# Reshaping a nanobody against a putative pre-16S rRNA nuclease

Our target is a bacterial putative pre-16S rRNA nuclease: MQILGLDYGDKKIGLAYASAFLAEPLMVVRFERVDELFEKIKKIVTDYKIEKIVVGVSEGASAEKSMEFGYLLKDKLNLEVNFQDETLSTEEANMLSREANVSRSRRKSLEDAYAATIILQNYLDKILK

Our starting nanobody is: QVQLVETGGGLVQAGGSLRLSCAASGSISSIKAMGWFRQAPGKEREFVATIPSSGDFTYYADSVKGRFTISRDNGKNMVYLQMHSLKPEDTAIYYCAASFLRLITDAEDVDYWGQGTQVTVSS

The two are predicted to dock like this:
Amino acid sequence: MQILGLDYGDKKIGLAYASAFLAEPLMVVRFERVDELFEKIKKIVTDYKIEKIVVGVSEGASAEKSMEFGYLLKDKLNLEVNFQDETLSTEEANMLSREANVSRSRRKSLEDAYAATIILQNYLDKILK
Amino acid sequence: QVQLVETGGGLVQAGGSLRLSCAASGSISSIKAMGWFRQAPGKEREFVATIPSSGDFTYYADSVKGRFTISRDNGKNMVYLQMHSLKPEDTAIYYCAASFLRLITDAEDVDYWGQGTQVTVSS
């Protein structure tokens, strides 16, 4: 089963991918408008034959946008969408990117992809035990 | 630290073919994808093609689809760009790229760059 993990943000989102039980960082999608983001995600869903999407949900106003985007994907792409209630510290994402030995500027972009990876991995660990 | 070394550039007539090679060395275990970007004089560096370490997916810029093929040899940490039906507009410095991400289509997603190899397509 091909599963996509999403860490939604205002101008960019982190993506992770899993085909089995191990999530990996996929990419960072940059956008100005939600319709632009949707088309980019639709292409990835098609190319990677994604069957399920896991959307990370934090607290506050950003949670609402994340859920709205998740429901848009479910409705328009006819996919199973699950929400992972996850408070992800910047520290955890930074620690993973530092293990990859990357620059500070690159670490910030990578943080989004690693955050999505943690979200997806936590979901996988929960359902596959 | 990762080093990327390109070879195979040169001068070719329009309609001709070239094969670029990129060898990766160093701390390569964290690399999830490799690919090619190019930069023509006075233009921004643009995406050409990418392939993840698994080799299960290839991705191309629209301008090169059907003419260029990316492939890899994981045993040798090599990535190749086979270019056919070359046009003068393909003239550029071609850069090998490597990333911690599986899908690199934006220069901002590249972690390591090669030195570049010149491809010149004469009319």

The site centres on a target strand running from Glu24 through Val28 toward Arg30, with helices nearby presenting Tyr48, Arg106 and Leu110. The nanobody meets it mainly through its CDR3 loop, which offers a largely hydrophobic stretch followed by an acidic one. Numbering is sequential along each chain, with no antibody scheme.

All the structures and effects we discuss are computed, from predicted complexes judged at their interface, and none is measured. We compare each mutant with the parent, meaning the best design so far.

## 1. Glu108Ser

We begin in CDR3 with Glu108Ser, which is predicted to be damaging. The parent's glutamate forms a salt bridge with target Arg30, and its backbone hydrogen-bonds to target Arg106. Serine is short and neutral, so the lost charge pairing is a plausible cause, though the mutant cannot be placed reliably.

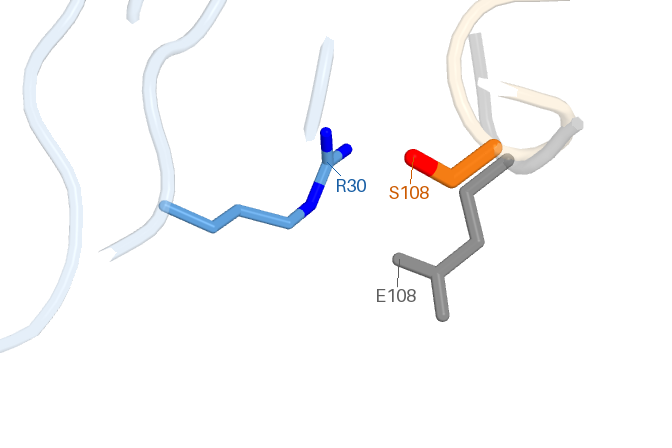
Glu108Ser is overlaid on the parent's pose, with the old side chain gray, the new one orange and target Arg30 blue. Here and below, any dashes link polar atoms that lie close in one sampled model; only those that persist from model to model count as bonds in the text.

## 2. Phe100Glu and Leu101Ile

Together, Phe100Glu and Leu101Ile are expected to hurt. Binder Phe100 rests on target Val102 and Leu110, while binder Leu101 lies against target Pro25, Leu26, Met27 and Leu110. A carboxylate may suit this greasy patch poorly, but the mutant's arrangement is uncertain, and this pair cannot apportion blame.

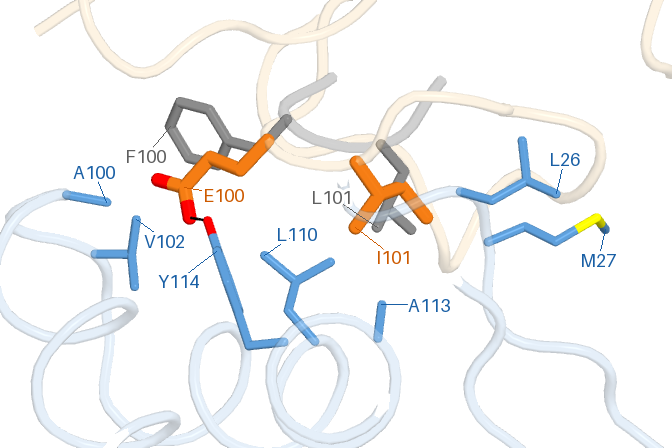
Phe100Glu and Leu101Ile appear with target residues including Leu26, Met27, Val102 and Leu110.

## 3. Asp109Tyr

Asp109Tyr is predicted to be tolerated, scoring about level with the parent. This CDR3 aspartate forms salt bridges with target Arg30 and Arg106, whereas tyrosine leans on target Val28 and Ser109. The nanobody shifts, giving up some CDR3 contacts while its Asp62 and Lys65 pair with target Lys43 and Asp47, respectively. Gains seem to offset losses, and we keep the aspartate.

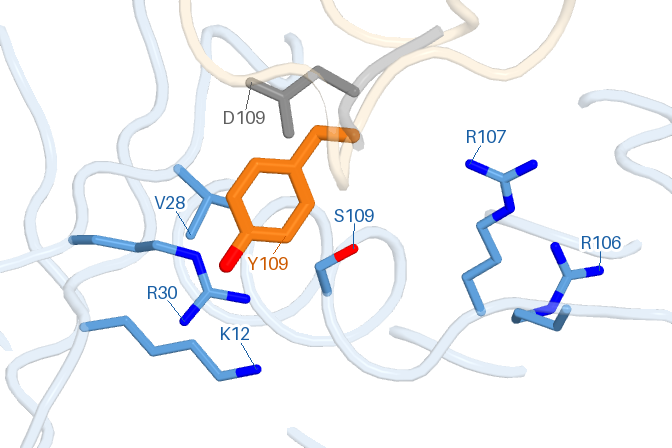
Asp109Tyr is shown with target residues including Val28, Arg30, Arg106 and Ser109.

## 4. Phe100Trp

Phe100Trp scores below the parent. Tryptophan is still aromatic, but it may be too bulky where phenylalanine meets target Val102 and Leu110. Without a dependable model of the mutant complex, that remains an inference.

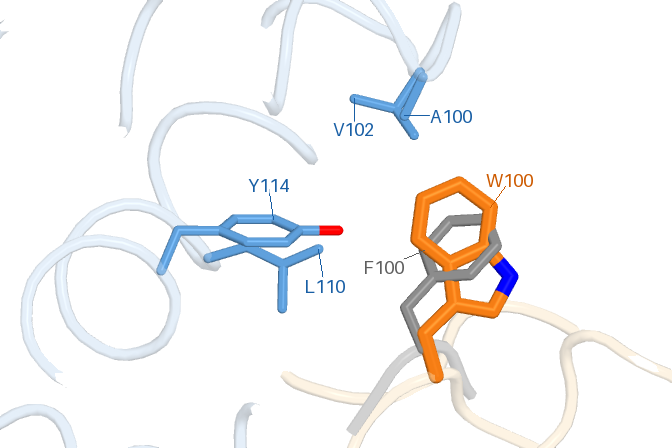
Phe100Trp is drawn with target Ala100, Val102, Leu110 and Tyr114.

## 5. Leu101Ile

On its own, Leu101Ile is predicted to destabilize the complex. Leucine spans the space between the target's strand and its helical Leu110. Isoleucine is the same size but branches nearer the backbone, which suggests that shape matters here, although its contacts are unresolved.

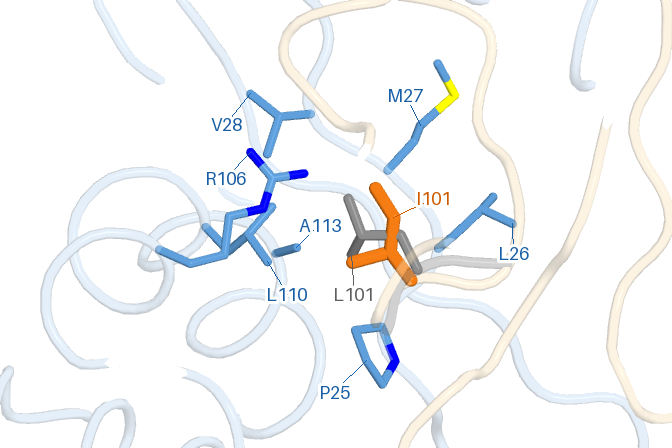
Leu101Ile appears among target residues including Pro25, Leu26, Met27 and Leu110.

## 6. Leu101Asp

The Leu101Asp mutant is predicted to bind more weakly, and it settles into no trustworthy pose. Putting a charge against target Pro25, Met27 and Leu110 would probably strip it of water and sacrifice leucine's hydrophobic contact. Our parent is still the starting design.

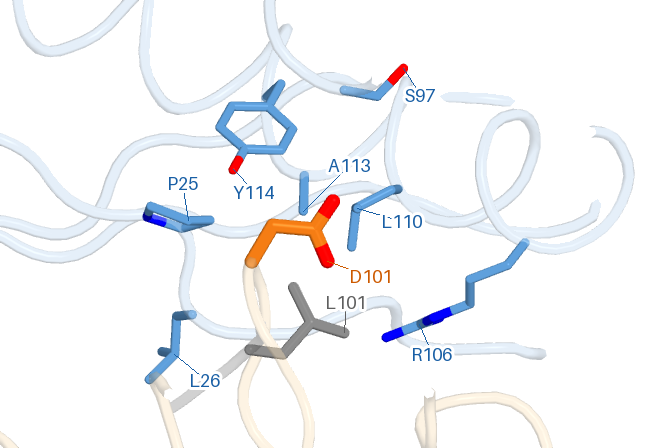
Leu101Asp is overlaid on the parent's pose, with target residues including Pro25, Leu26 and Leu110.

## 7. Lys32Arg

Now to CDR1, where Lys32Arg is predicted to be advantageous. Lysine only grazes target Glu24, whereas arginine lies against target Pro25. Its longer reach and flat guanidinium group may supply the extra contact surface. We carry Arg32 forward.

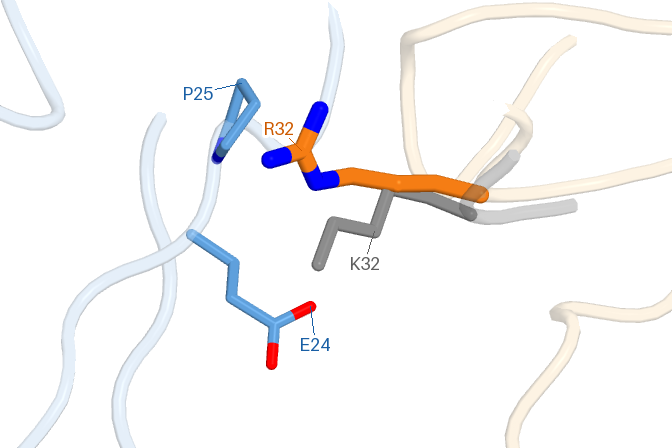
Lys32Arg is shown with target Glu24 and Pro25.

## 8. Arg102Gly and Asp106Lys

Back in CDR3, Arg102Gly with Asp106Lys is predicted to be damaging. Binder Arg102 touches target Tyr17 and Leu26, pairs with target Glu24, and makes backbone hydrogen bonds to target Pro25 and Leu26. Binder Asp106 forms a salt bridge with target Arg30. Glycine removes packing and loosens the loop, while lysine brings like charges together. Either could be responsible, and the predicted complex is too uncertain to say which.

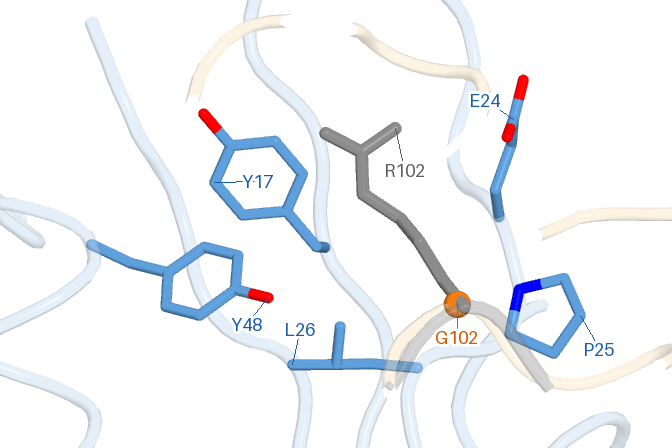
Arg102Gly is drawn with target Tyr17, Glu24, Pro25, Leu26 and Tyr48.

## 9. Leu101Phe

Leu101Phe scores far below the parent. Leucine's fit against target Pro25, Leu26, Met27 and Leu110 gives way to a complex with no clear geometry. Perhaps the loop, in this particular sequence, cannot accommodate the larger ring.

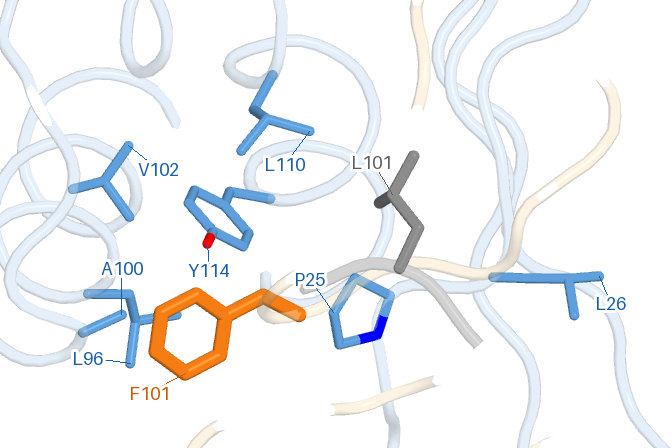
Leu101Phe is overlaid on the parent's pose, with target residues including Pro25, Leu26 and Leu110.

## 10. Phe57Arg

In CDR2, Phe57Arg is expected to hurt badly. The parent's phenylalanine sits against target Tyr48. This parent may depend on that aromatic contact, but we have no reliable view of what arginine does instead.

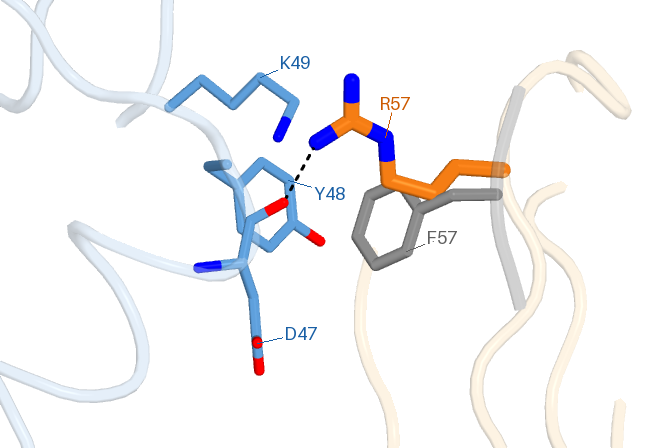
Phe57Arg appears with target Asp47, Tyr48 and Lys49.

## 11. Arg102Leu

Arg102Leu is predicted to stabilize the complex. The salt bridge to target Glu24 goes, but leucine covers target Tyr17, Glu24, Pro25 and Leu26 and keeps the backbone hydrogen bonds. Binder Leu103 also reaches target Tyr48, while binder Leu101 loses touch with target Leu26. Packing and backbone pairing therefore seem to matter more than charge at this position. This mutant becomes the parent.

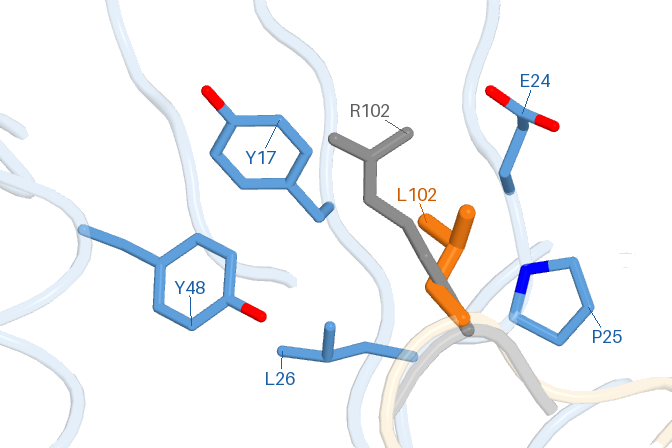
Arg102Leu is shown with target Tyr17, Glu24, Pro25, Leu26 and Tyr48.

## 12. Phe100Pro

Phe100Pro is predicted to be tolerated, with essentially no change. Phenylalanine touches target Ala100, Val102 and Leu110, and proline retains only Leu110. Binder Asp111 also loses its salt bridge with target Arg106. The contacts do not explain why these losses cost so little. Phe100 stays.

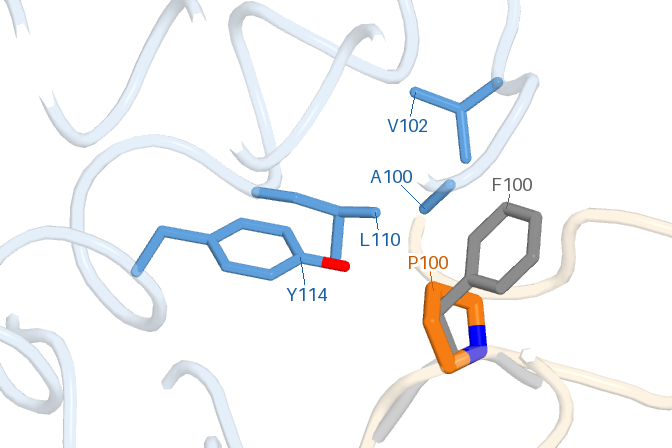
Phe100Pro is drawn with target Ala100, Val102, Leu110 and Tyr114.

## 13. Phe57Arg and Leu101Phe

The mutant combining Phe57Arg and Leu101Phe is predicted to bind more tightly. Binder Arg57 maintains the contact with target Tyr48. Binder Phe101 keeps leucine's contacts with target Pro25, Met27 and Leu110, and adds target Leu26, Val28, Arg106 and Ala113, apparently filling the space between strand and helix more fully.

Remember that each mutation alone scores far below an earlier parent, one that still has Arg102. The reversal could come from pairing them, from the arrival of Leu102, or from both. We carry the two mutations forward.

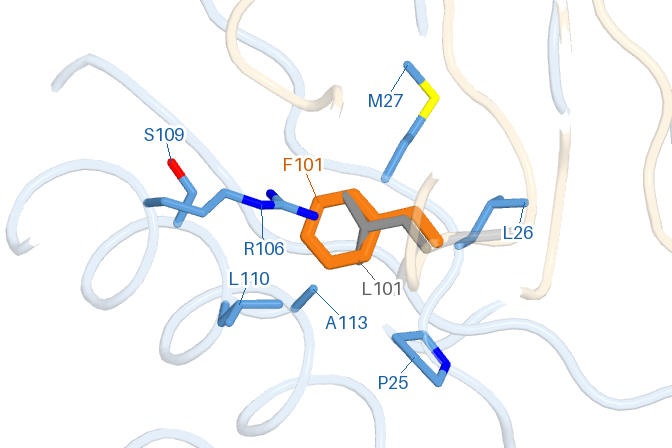
Leu101Phe appears with target residues including Pro25, Met27, Leu110 and Ala113.

## 14. Phe100Pro

In this new parent, Phe100Pro is expected to hurt. Phenylalanine's contact with target Leu110 is replaced by a faint brush with target Pro25. Binder Arg32 and Leu102 both lose their packing against that Pro25, and binder Phe101 leaves target Arg106. Proline's constrained backbone may be harder to accommodate beside Phe101 than beside leucine.

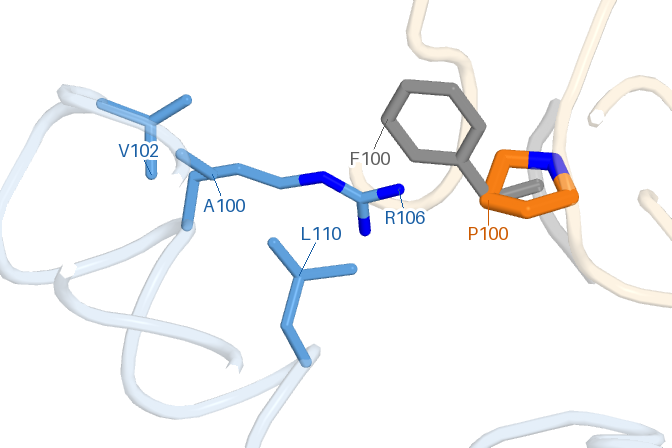
Phe100Pro is shown with target Ala100, Val102, Arg106 and Leu110.

## 15. Ser53Thr and Asp111Thr

Ser53Thr in CDR2 and Asp111Thr in CDR3 are together expected to help. Binder position 53 makes no lasting target contact with either side chain. Binder Thr111 gives up aspartate's salt bridge to target Arg106 and only skims that residue and target Val102.

Nearby contacts reorganize. Binder Phe101 and Asp109 let go of target Arg106, which now hydrogen-bonds to the backbone of binder Val110. Binder Asp109 gains a hydrogen bond to the backbone of target Val28, and binder Glu108 settles against target Arg30. This rearrangement may explain the benefit, but we cannot credit either mutation alone. Both join the parent.

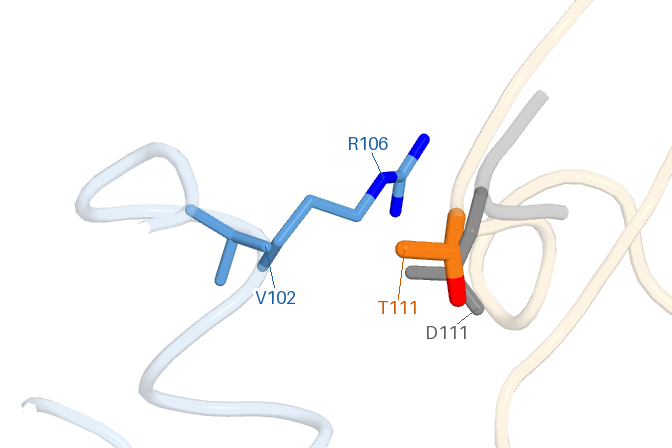
Asp111Thr is drawn with target Val102 and Arg106.

## 16. Phe100Pro

With those threonines in place, Phe100Pro scores below the parent. Phenylalanine's packing against target Ala100, Val102 and Leu110 becomes glancing contact with target Pro25, Ala100 and Tyr114. Binder Thr111 gains packing against target Val102, but binder Arg32 loses it against target Pro25. The exchange apparently fails to make up for the ring, so we keep Phe100.

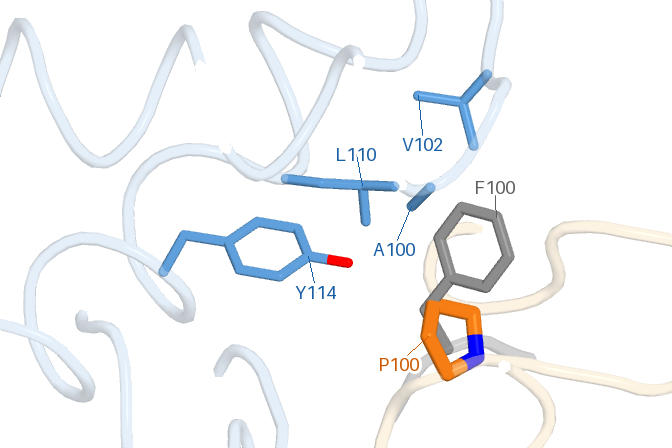
Phe100Pro appears with target Ala100, Val102, Leu110 and Tyr114.

## What this target wants

The best design overall carries Lys32Arg, Ser53Thr, Phe57Arg, Leu101Phe, Arg102Leu and Asp111Thr. It scores far above the starting nanobody, and its interface is predicted with confidence.

Its sequence is: QVQLVETGGGLVQAGGSLRLSCAASGSISSIRAMGWFRQAPGKEREFVATIPTSGDRTYYADSVKGRFTISRDNGKNMVYLQMHSLKPEDTAIYYCAASFFLLITDAEDVTYWGQGTQVTVSS

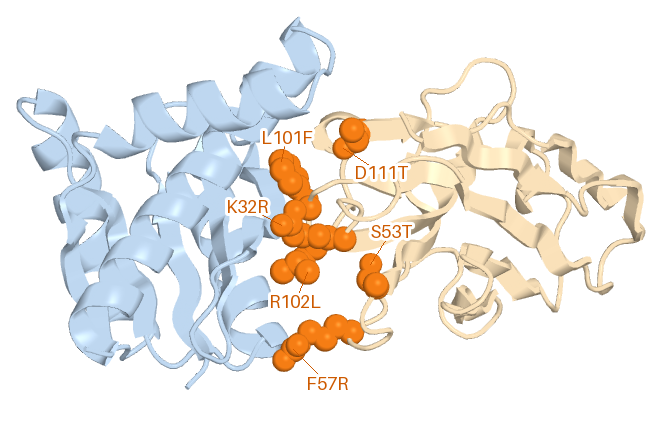
The final complex shows the target in pale blue and the nanobody in pale orange, with mutated side chains as orange spheres.

The predictions favor a hydrophobic core at binder positions 100 to 103. Phe100 covers target Ala100, Val102 and Leu110, and Phe101 bridges the target's strand and helix. Binder Leu102 and Leu103 pack along that strand while hydrogen-bonding to its backbone.

Beside this core, they favor acidic side chains at binder positions 106, 108 and 109, gathered around target Arg30, while the charges at positions 102 and 111 appear dispensable. At the edges, binder Arg32 pairs with target Glu24 and rests on target Pro25. Binder Arg57 and Tyr59 lie against target Tyr48, with Tyr59 also hydrogen-bonding to target Asp47.

Within the binder, the predictions argue against serine at 108, isoleucine or aspartate at 101, tryptophan at 100, and glycine at 102 combined with lysine at 106. Proline at 100 is disfavored once Arg57 and Phe101 are present. Those two are favored only as a pair in a design with Leu102, so the predictions support keeping all three together.